Designing a minibinder against a Cytophagales phosphohistidine phosphatase

A phenylalanine on one of the target's helices was the landmark of this site, offering a binder a hydrophobic surface together with a nearby leucine and tyrosine. The target was a phosphohistidine phosphatase from Cytophagales, and the rest of the site included serine-rich loops and several basic side chains. The binder was a helical miniprotein of 68 residues. Every structure and binding effect I describe was computed, and none was measured.

Target sequence: MSITLYIVRHAKAEDRAIFMSDFDRELTSDGIMAAARVGRYLHEKGIQPDIIISSPAPRAKSTAKVVAEQVGYDVAQVQLNEKLYEGGPKAYLAAINALPDTTEAAMIVGHNPDVSYLAEFLTHQSIGSMSKGEVVAVSFKELTWAEVSGRTGSMVFQIGPKQIVN

Starting binder: HLSPVERRQQLWADFFDFWTQLALENLGPAAFDDDAKEGLTEEERKAKHQVDGLTIGEYPDRYAAEHQ

Backbone model:
Amino acid sequence: MSITLYIVRHAKAEDRAIFMSDFDRELTSDGIMAAARVGRYLHEKGIQPDIIISSPAPRAKSTAKVVAEQVGYDVAQVQLNEKLYEGGPKAYLAAINALPDTTEAAMIVGHNPDVSYLAEFLTHQSIGSMSKGEVVAVSFKELTWAEVSGRTGSMVFQIGPKQIVN
Amino acid sequence: HLSPVERRQQLWADFFDFWTQLALENLGPAAFDDDAKEGLTEEERKAKHQVDGLTIGEYPDRYAAEHQ
């Protein structure tokens, strides 16, 4: 039995304005379109996560919701986890370890460097900094979500909006 | 009291805290800026995620040796 995790870095967001907090930065129009391209790509591959979890920051939440719409996931069911904004890779691993055992595929949407470190931690591969909107898919064989840890995952694919042409 | 699974999860949380500090010390604050500048090669992006040529996935063996 295999379970699959889709690690997503939020799509392109506006630069921080002088009086805007980093948290409040929103996706650009290009970022929304890139997220939609990525979501459509996943849909064409037959990918629909059972659970989508996102950082509450608008740029991550909007990325998650755009992808959810494209893959046929009920947007209202996208879960927010407050710790994914500034909690480090450990917050992501904790969220993964708490997933219900009935979950076959999960998506987690968040921020660099945390998502990039998470992907390298789980797969033991040199991935580097994930690009905005990029997805890394990781599979785990014969494990529960609580057992997911370092070096237990195998990378299935890495894809971003620049590799996806319309 | 922690179950064996919770104990392992705590050990990884402790490792992540260590890695964060190590990356700051060795790679500087840029290690935590979300700025993948255009023009960097794939190899350059990877190097900015390594300490002593090791990724966060590879470092646990060295961490265990140094903290046991």
């Amino acid at each position: 039995m295999s379970i699959t995790l889709y690690i997503v870095r939020h799509a392109k967001a506006e630069d921080r304005a002088i009086f805007m907090s980093d948290f409040d930065r929103e996706l650009t129009s290009d970022g929304i379109m890139a997220a939609a391209r990525v979501g459509r790509y996943l849909h064409e591959k037959g990918i629909q996560p059972d659970i989508i979890i996102s950082s509450p920051a608008p740029r991550a939440k909007s990325t998650a919701k755009v992808v959810a719409e494209q893959v046929g996931y009920d947007v209202a069911q996208v879960q927010l986890n407050e710790k994914l904004y500034e909690g480090g890779p450990k917050a992501y691993l904790a969220a993964i370890n708490a997933l219900p055992d009935t979950t076959e595929a999960a998506m987690i949407v968040g921020h660099n460097p945390d998502v990039s470190y998470l992907a390298e931690f789980l797969t033991h591969q040199s991935i580097g900094s994930m690009s905005k909107g990029e997805v890394v898919a990781v599979s785990f064989k014969e494990l529960t979500w609580a057992e997911v840890s370092g070096r237990t995952g195998s990378m299935v694919f890495q894809i971003g909006p620049k590799q996806i042409v319309n | 009291h922690l179950s064996p699974v919770e104990r392992r999860q705590q050990l990884w949380a402790d490792f992540f805290d260590f890695w964060t500090q190590l990356a700051l010390e060795n790679l500087g604050p840029a290690a935590f800026d979300d700025d993948a500048k255009e023009g960097l090669t794939e190899e350059e992006r990877k190097a900015k995620h390594q300490v002593d040529g090791l990724t966060i996935g590879e470092y646990p063996d060295r961490y265990a040796a140094e903290h046991q």

In the starting model, the binder's first helix laid W12 and F16 against that phenylalanine, target F121, while its second helix ran past the target loop around S129. Each step made one or more swaps in the template, meaning the best design up to that point.

Step 1 was F to N at position 16, which I'd call a loser for predicted binding. From the first helix, the ring had rested against target P89, K90, L93 and F121, and with asparagine there was no reliable model of the complex. A small polar amide was probably a poor cover for so much hydrocarbon.

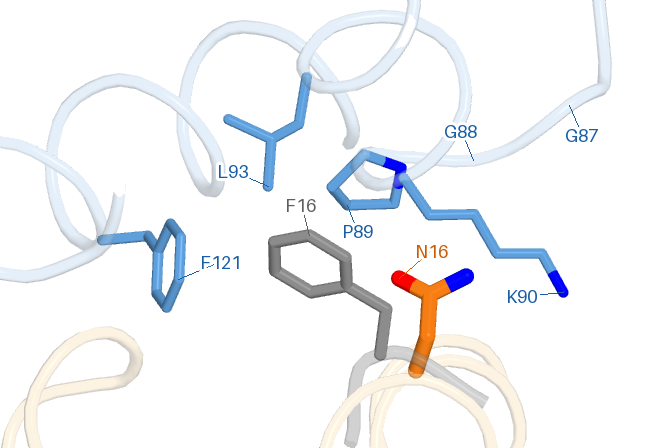
F to N at binder position 16 near target P89, K90, L93 and F121, with the old side chain gray, the new one orange and target residues blue. Each close-up shows one of several predicted models, with close polar atoms joined by dashes; the description keeps to bonds found in a majority of the models.

Step 2 assessed W to L at position 19, and the binder was predicted to underperform the template. This first-helix tryptophan had leaned on target Y117, and the leucine variant could not be placed with confidence. Since leucine is also hydrophobic, I suspect the reach or flat face of the indole mattered.

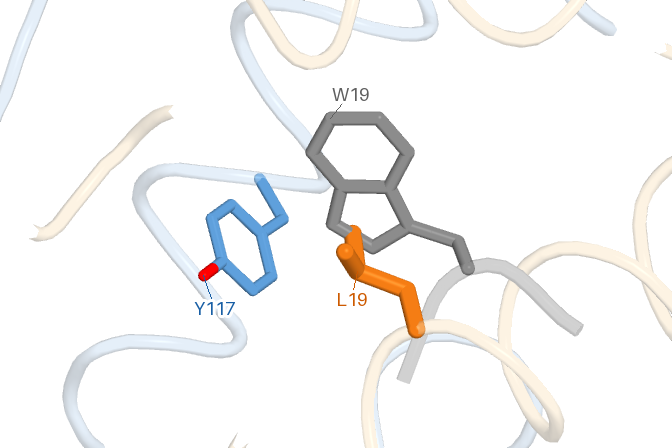
W to L at binder position 19, beside target Y117.

Step 3 combined A to Q at position 31, R to K at position 45 and E to S at position 58. Put simply, the binder was expected to stick less tightly. Its loop residue A31 had grazed target P113 and Y117, R45 in the second helix had met target S129, and E58 in the third had met target H124. The variant's placement was uncertain, and no single swap could be blamed.

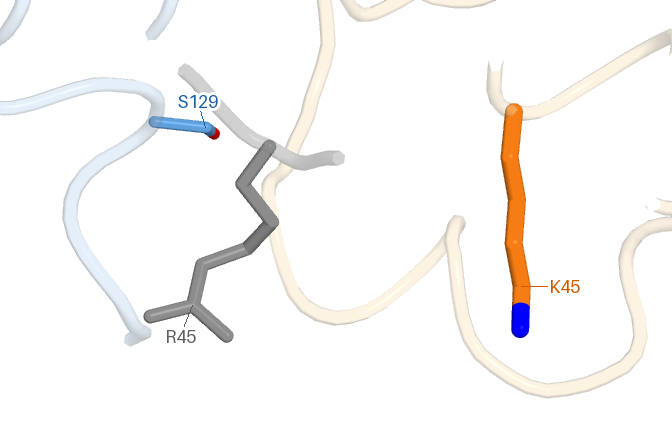
R to K at binder position 45 near target S129, with the variant laid onto the template's pose.

Step 4, H to Y at position 49, I'd call neutral for predicted binding. The histidine, in the loop after the second helix, had touched target Y117, G128 and S129. Tyrosine kept Y117 and S129, and reached target P113 and S116 in place of G128. That looked like an even trade, and the template kept histidine.

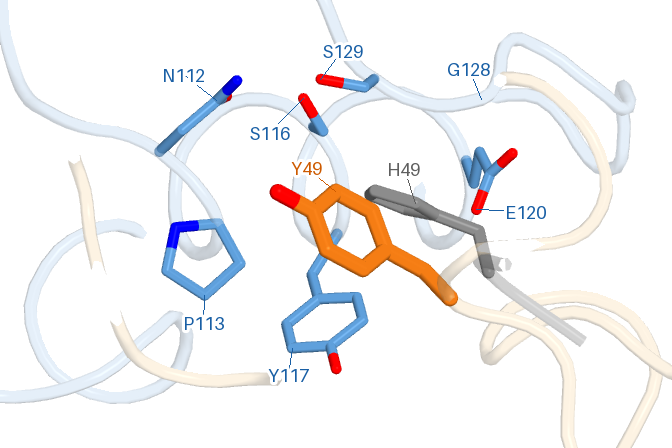
H to Y at binder position 49, among target P113, S116, Y117, G128 and S129.

With H to K at position 49 in step 5, the binder fell short of the template in the prediction. The ring's contacts with target Y117, G128 and S129 gave way to a complex too uncertain to read. As tyrosine had been tolerated, this spot seemed to prefer a flat ring to a flexible, charged chain.

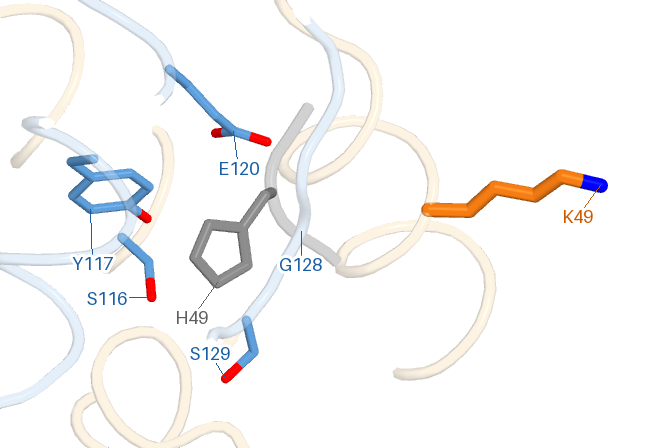
H to K at binder position 49 near target Y117, G128 and S129, with the variant superimposed on the template's pose.

Step 6 made F to W at position 16, I to F at position 56 and G to Y at position 57, and the predicted grip loosened. Binder F16 had occupied the patch around target L93. In the third helix, I56 had lain against target Y117, E120 and F121, with G57 skimming the last two. No dependable pose emerged. All three swaps added bulk near target F121, so crowding was plausible, though I couldn't assign it to any one of them.

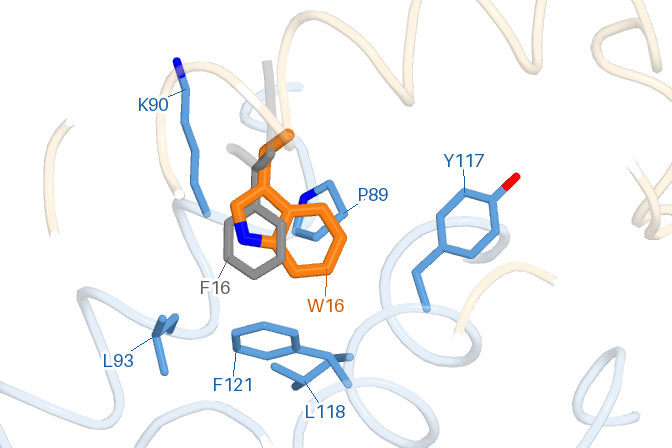
F to W at binder position 16, with target P89, K90, L93, Y117 and F121.

I'd call step 7, W to D at position 12, a winner for predicted binding. The first-helix tryptophan had covered target L93, F121 and S149. Aspartate still touched the first two and now hydrogen-bonded to S149, as did binder R8, although binder Q50 lost its bond to target S126. This edge of the hydrophobic patch apparently suited a small hydrogen-bond acceptor better than a bulky ring. D12 entered the template.

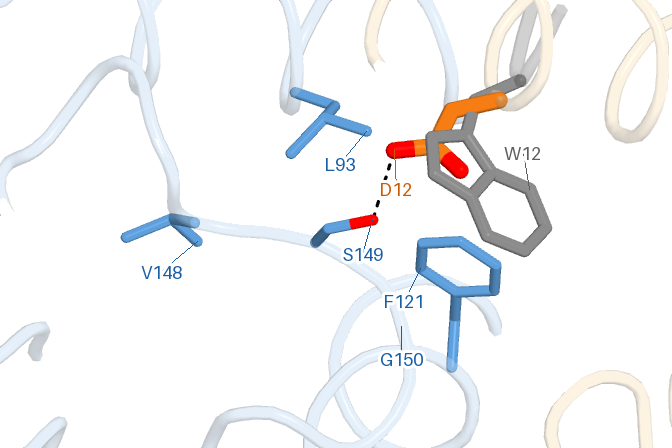
W to D at binder position 12, near target L93, F121 and S149.

Step 8 assessed D to E at position 61, and the computed performance matched the template's. Either acid reached from the third helix to form a salt bridge with target R151, so the extra methylene seemed to matter little. Hydrogen bonds appeared from binder R45 to the target S129 backbone and from binder Q50 to target S126, without evident benefit. D61 stayed.

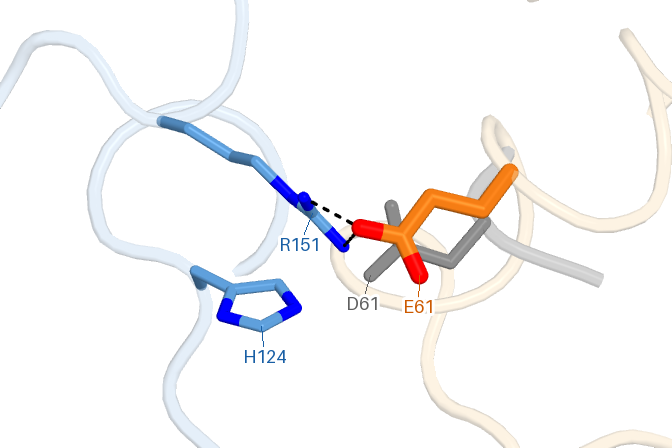
D to E at binder position 61, with target H124 and R151.

In step 9, Q to V at position 9 made the modelled binder stick less tightly. The first-helix glutamine had sat against target N97 and hydrogen-bonded to the backbone of target A146. Valine, short and unable to make that bond, hardly reached N97. Binder R8 also lost its bond to target S149, and binder K46 left target I127 and G128, suggesting that the glutamine helped seat more than itself.

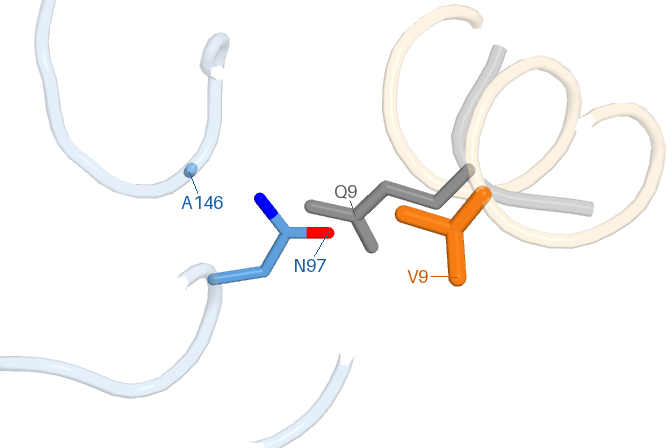
Q to V at binder position 9, beside target N97 and A146.

Step 10 was again H to Y at position 49, and on this template I'd call it a predicted winner. Histidine here touched target P113, Y117, G128 and S129, and tyrosine exchanged G128 for target S116. Binder R45 gained a bond to the target S129 backbone, while binder K46 lost its contacts and the binder's own D35 and D22 drew close despite their like charges. Tyrosine had the same partners as in step 4, so they don't explain the different result. The templates differed only at position 12, which suggests that the swap's value depended on its background. Y49 was carried forward.

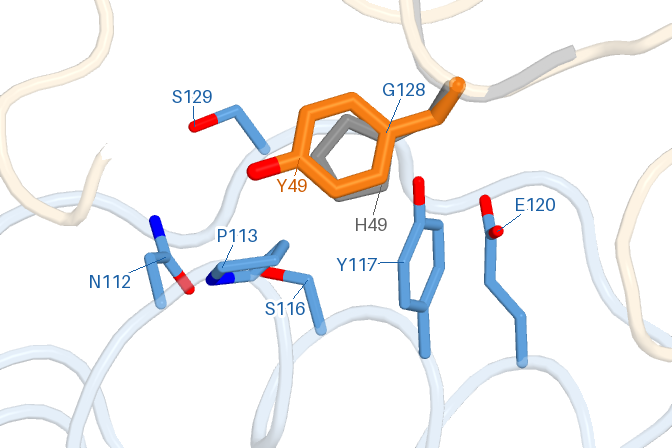
H to Y at binder position 49, with target P113, S116, Y117, G128 and S129.

Step 11 assessed P to Y at position 60, and the binder was predicted to outperform the template by a wide margin. Proline had made no lasting target contact, whereas tyrosine lay against target F121 and G150 and hydrogen-bonded to S149. A ring tipped with a hydroxyl suits such a border between nonpolar and polar surface, and removing proline may also have steadied the third helix. The gain came despite binder T55 leaving target E120 and S126, and binder I56 leaving F121. Y60 joined the template.

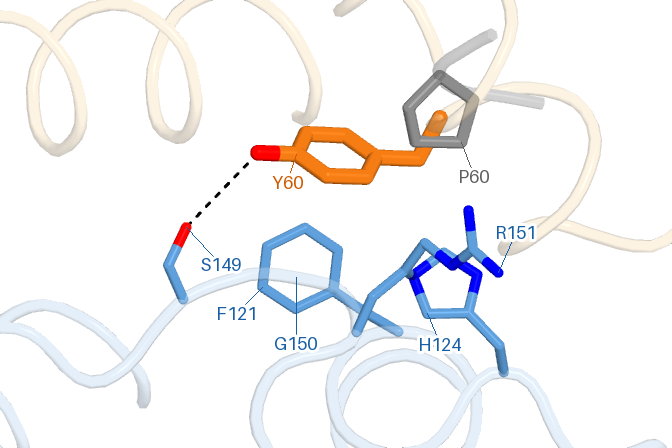
P to Y at binder position 60, near target F121, S149 and G150.

Put simply, R to K at position 45 in step 12 left predicted binding as it was. Both residues made a backbone-to-backbone hydrogen bond with target S129. Lysine gave up arginine's additional bond to that backbone and made one to target S131, apparently a fair exchange, so R45 remained. This hinted that the other swaps caused the loss in step 3, although the template had changed since.

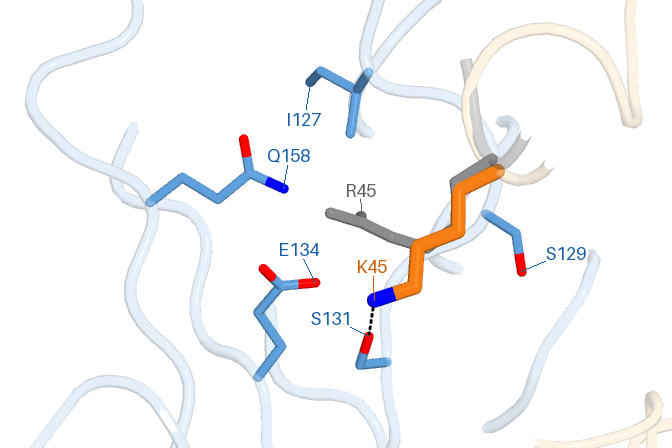
R to K at binder position 45, near target S129 and S131.

Step 13, K to D at position 37, was a winner in the computed ranking. This loop lysine had found no consistent partner on the target. Aspartate formed a salt bridge with target R9 and nestled against target S129 with a hydrogen bond. Binder R45 gained a bond to the target M130 backbone but also approached the like-charged R9, and binder D17 lost its packing against target K90. Offering an acid to a basic region was the likely benefit, and D37 was kept.

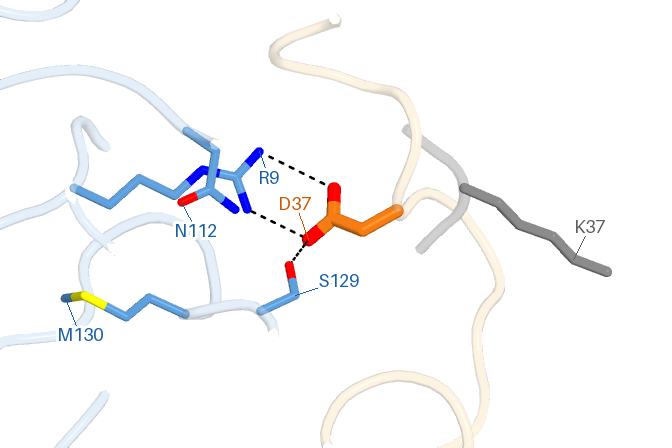
K to D at binder position 37, with target R9, N112, S129 and M130.

Step 14 tested F to D at position 15, and predicted binding fell far below the template's. The first-helix ring had pressed against target F121, which aspartate only brushed. Binder Y60 lost F121 too, and binder V5 and I56 lost target A146 and E120 respectively, though binder F16 picked up target Y117. I read F15 as a support for the whole aromatic cluster, in a place where a carboxylate would be costly to strip of water.

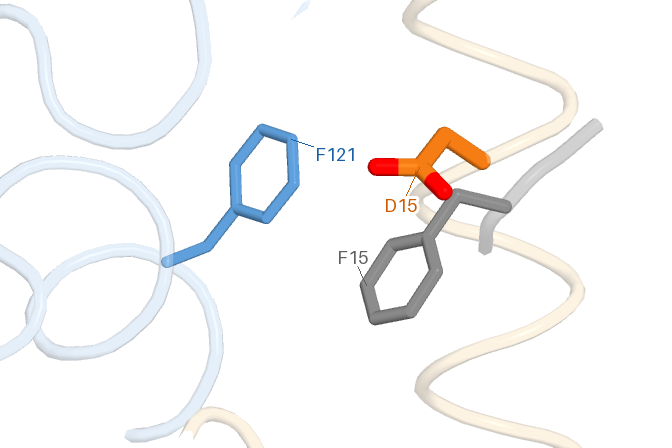
F to D at binder position 15, beside target F121.

After D to Y at position 61 in step 15, the binder was expected to stick about as tightly as before. The salt bridge to target R151 became a ring lying against that arginine, and binder A13, F32 and T55 gained contacts with target K90, Y117 and E120 respectively. The added packing may have offset the lost charge pair. The template was unchanged.

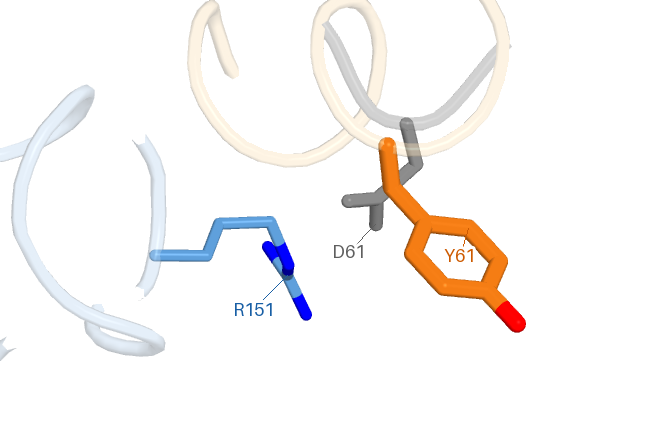
D to Y at binder position 61, beside target R151.

I'd call step 16, V to L at position 5, neutral for predicted binding. Near the start of the first helix, valine had touched target A146, and leucine extended to target E147 as well. Meanwhile binder R8 lost a bond to the target G150 backbone, and binder R45 lost packing against target S129. The changes seemed to cancel, and V5 stayed.

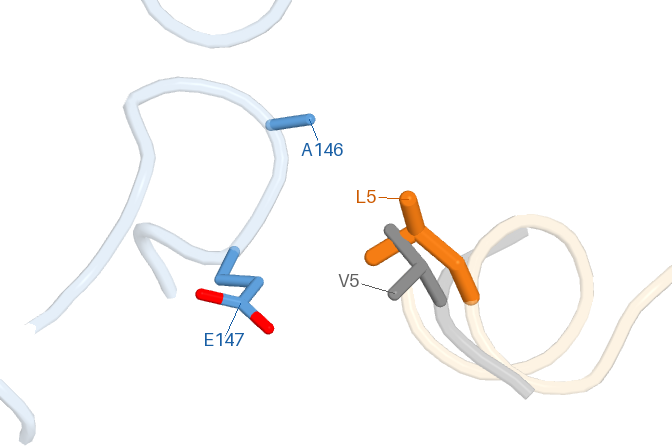
V to L at binder position 5, near target A146 and E147.

Step 17 assessed K to I at position 48, E to D at position 58 and H to N at position 67, and the binder outperformed the template in the prediction. In the second helix, isoleucine met target S129 as lysine had. In the third, position 58 lost a glancing contact with target R151, and position 67 had no steady partner either way. Binder A13 gained target K90, while binder Y60 lost R151. These contacts don't explain the gain, and no swap could be credited alone. All three were kept.

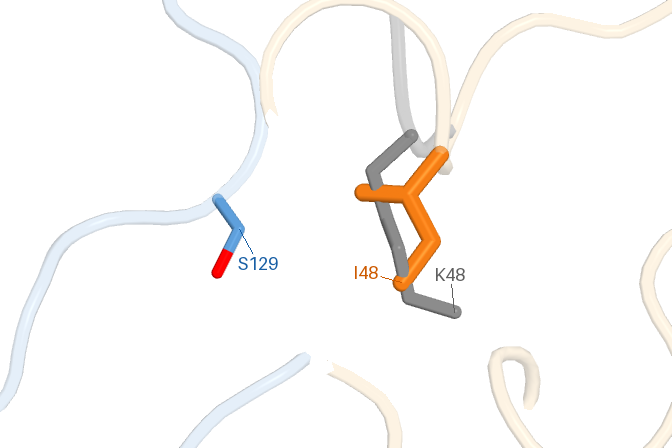
K to I at binder position 48, beside target S129.

That variant was the best overall, with a confidently modelled interface and far better predicted binding than the start. It carried D12, D37, I48, Y49, D58, Y60 and N67.

Final binder: HLSPVERRQQLDADFFDFWTQLALENLGPAAFDDDADEGLTEEERKAIYQVDGLTIGDYYDRYAAENQ

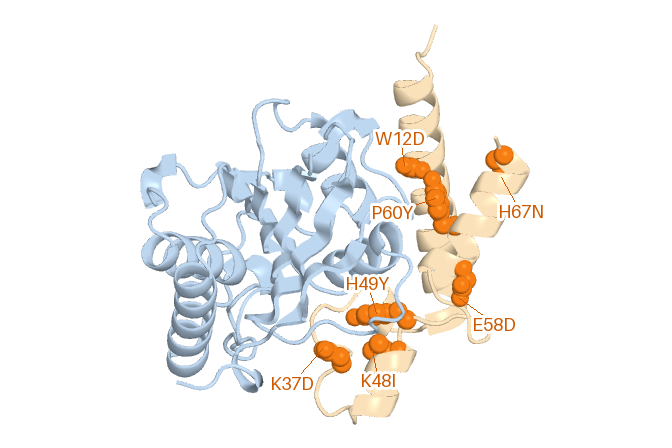
The whole final complex, with the target pale blue, the binder pale orange and side chains that differ from the start as orange spheres.

The predictions favored a binder that covered the target's L93, Y117 and F121 with aromatic rings, namely phenylalanines at positions 15 and 16 and tryptophan at 19. At the rim they favored hydrogen bonding, with binder Q9 reaching the target A146 backbone, and binder D12 and especially Y60 engaging target S149. Binder position 49 did best with a ring, tyrosine pulling ahead of histidine once D12 was present. Facing target R9, they favored an acid at binder position 37, in a loop whose D34, D35 and E38 also paired with basic target residues in the final model.

Binder positions 5, 45 and 61 tolerated the single swaps tried. For predicted binding, the things to avoid were a small polar residue at 16 or, above all, an acid at 15, along with leucine at 19, valine at 9, lysine at 49, and extra bulk at 16, 56 and 57 together.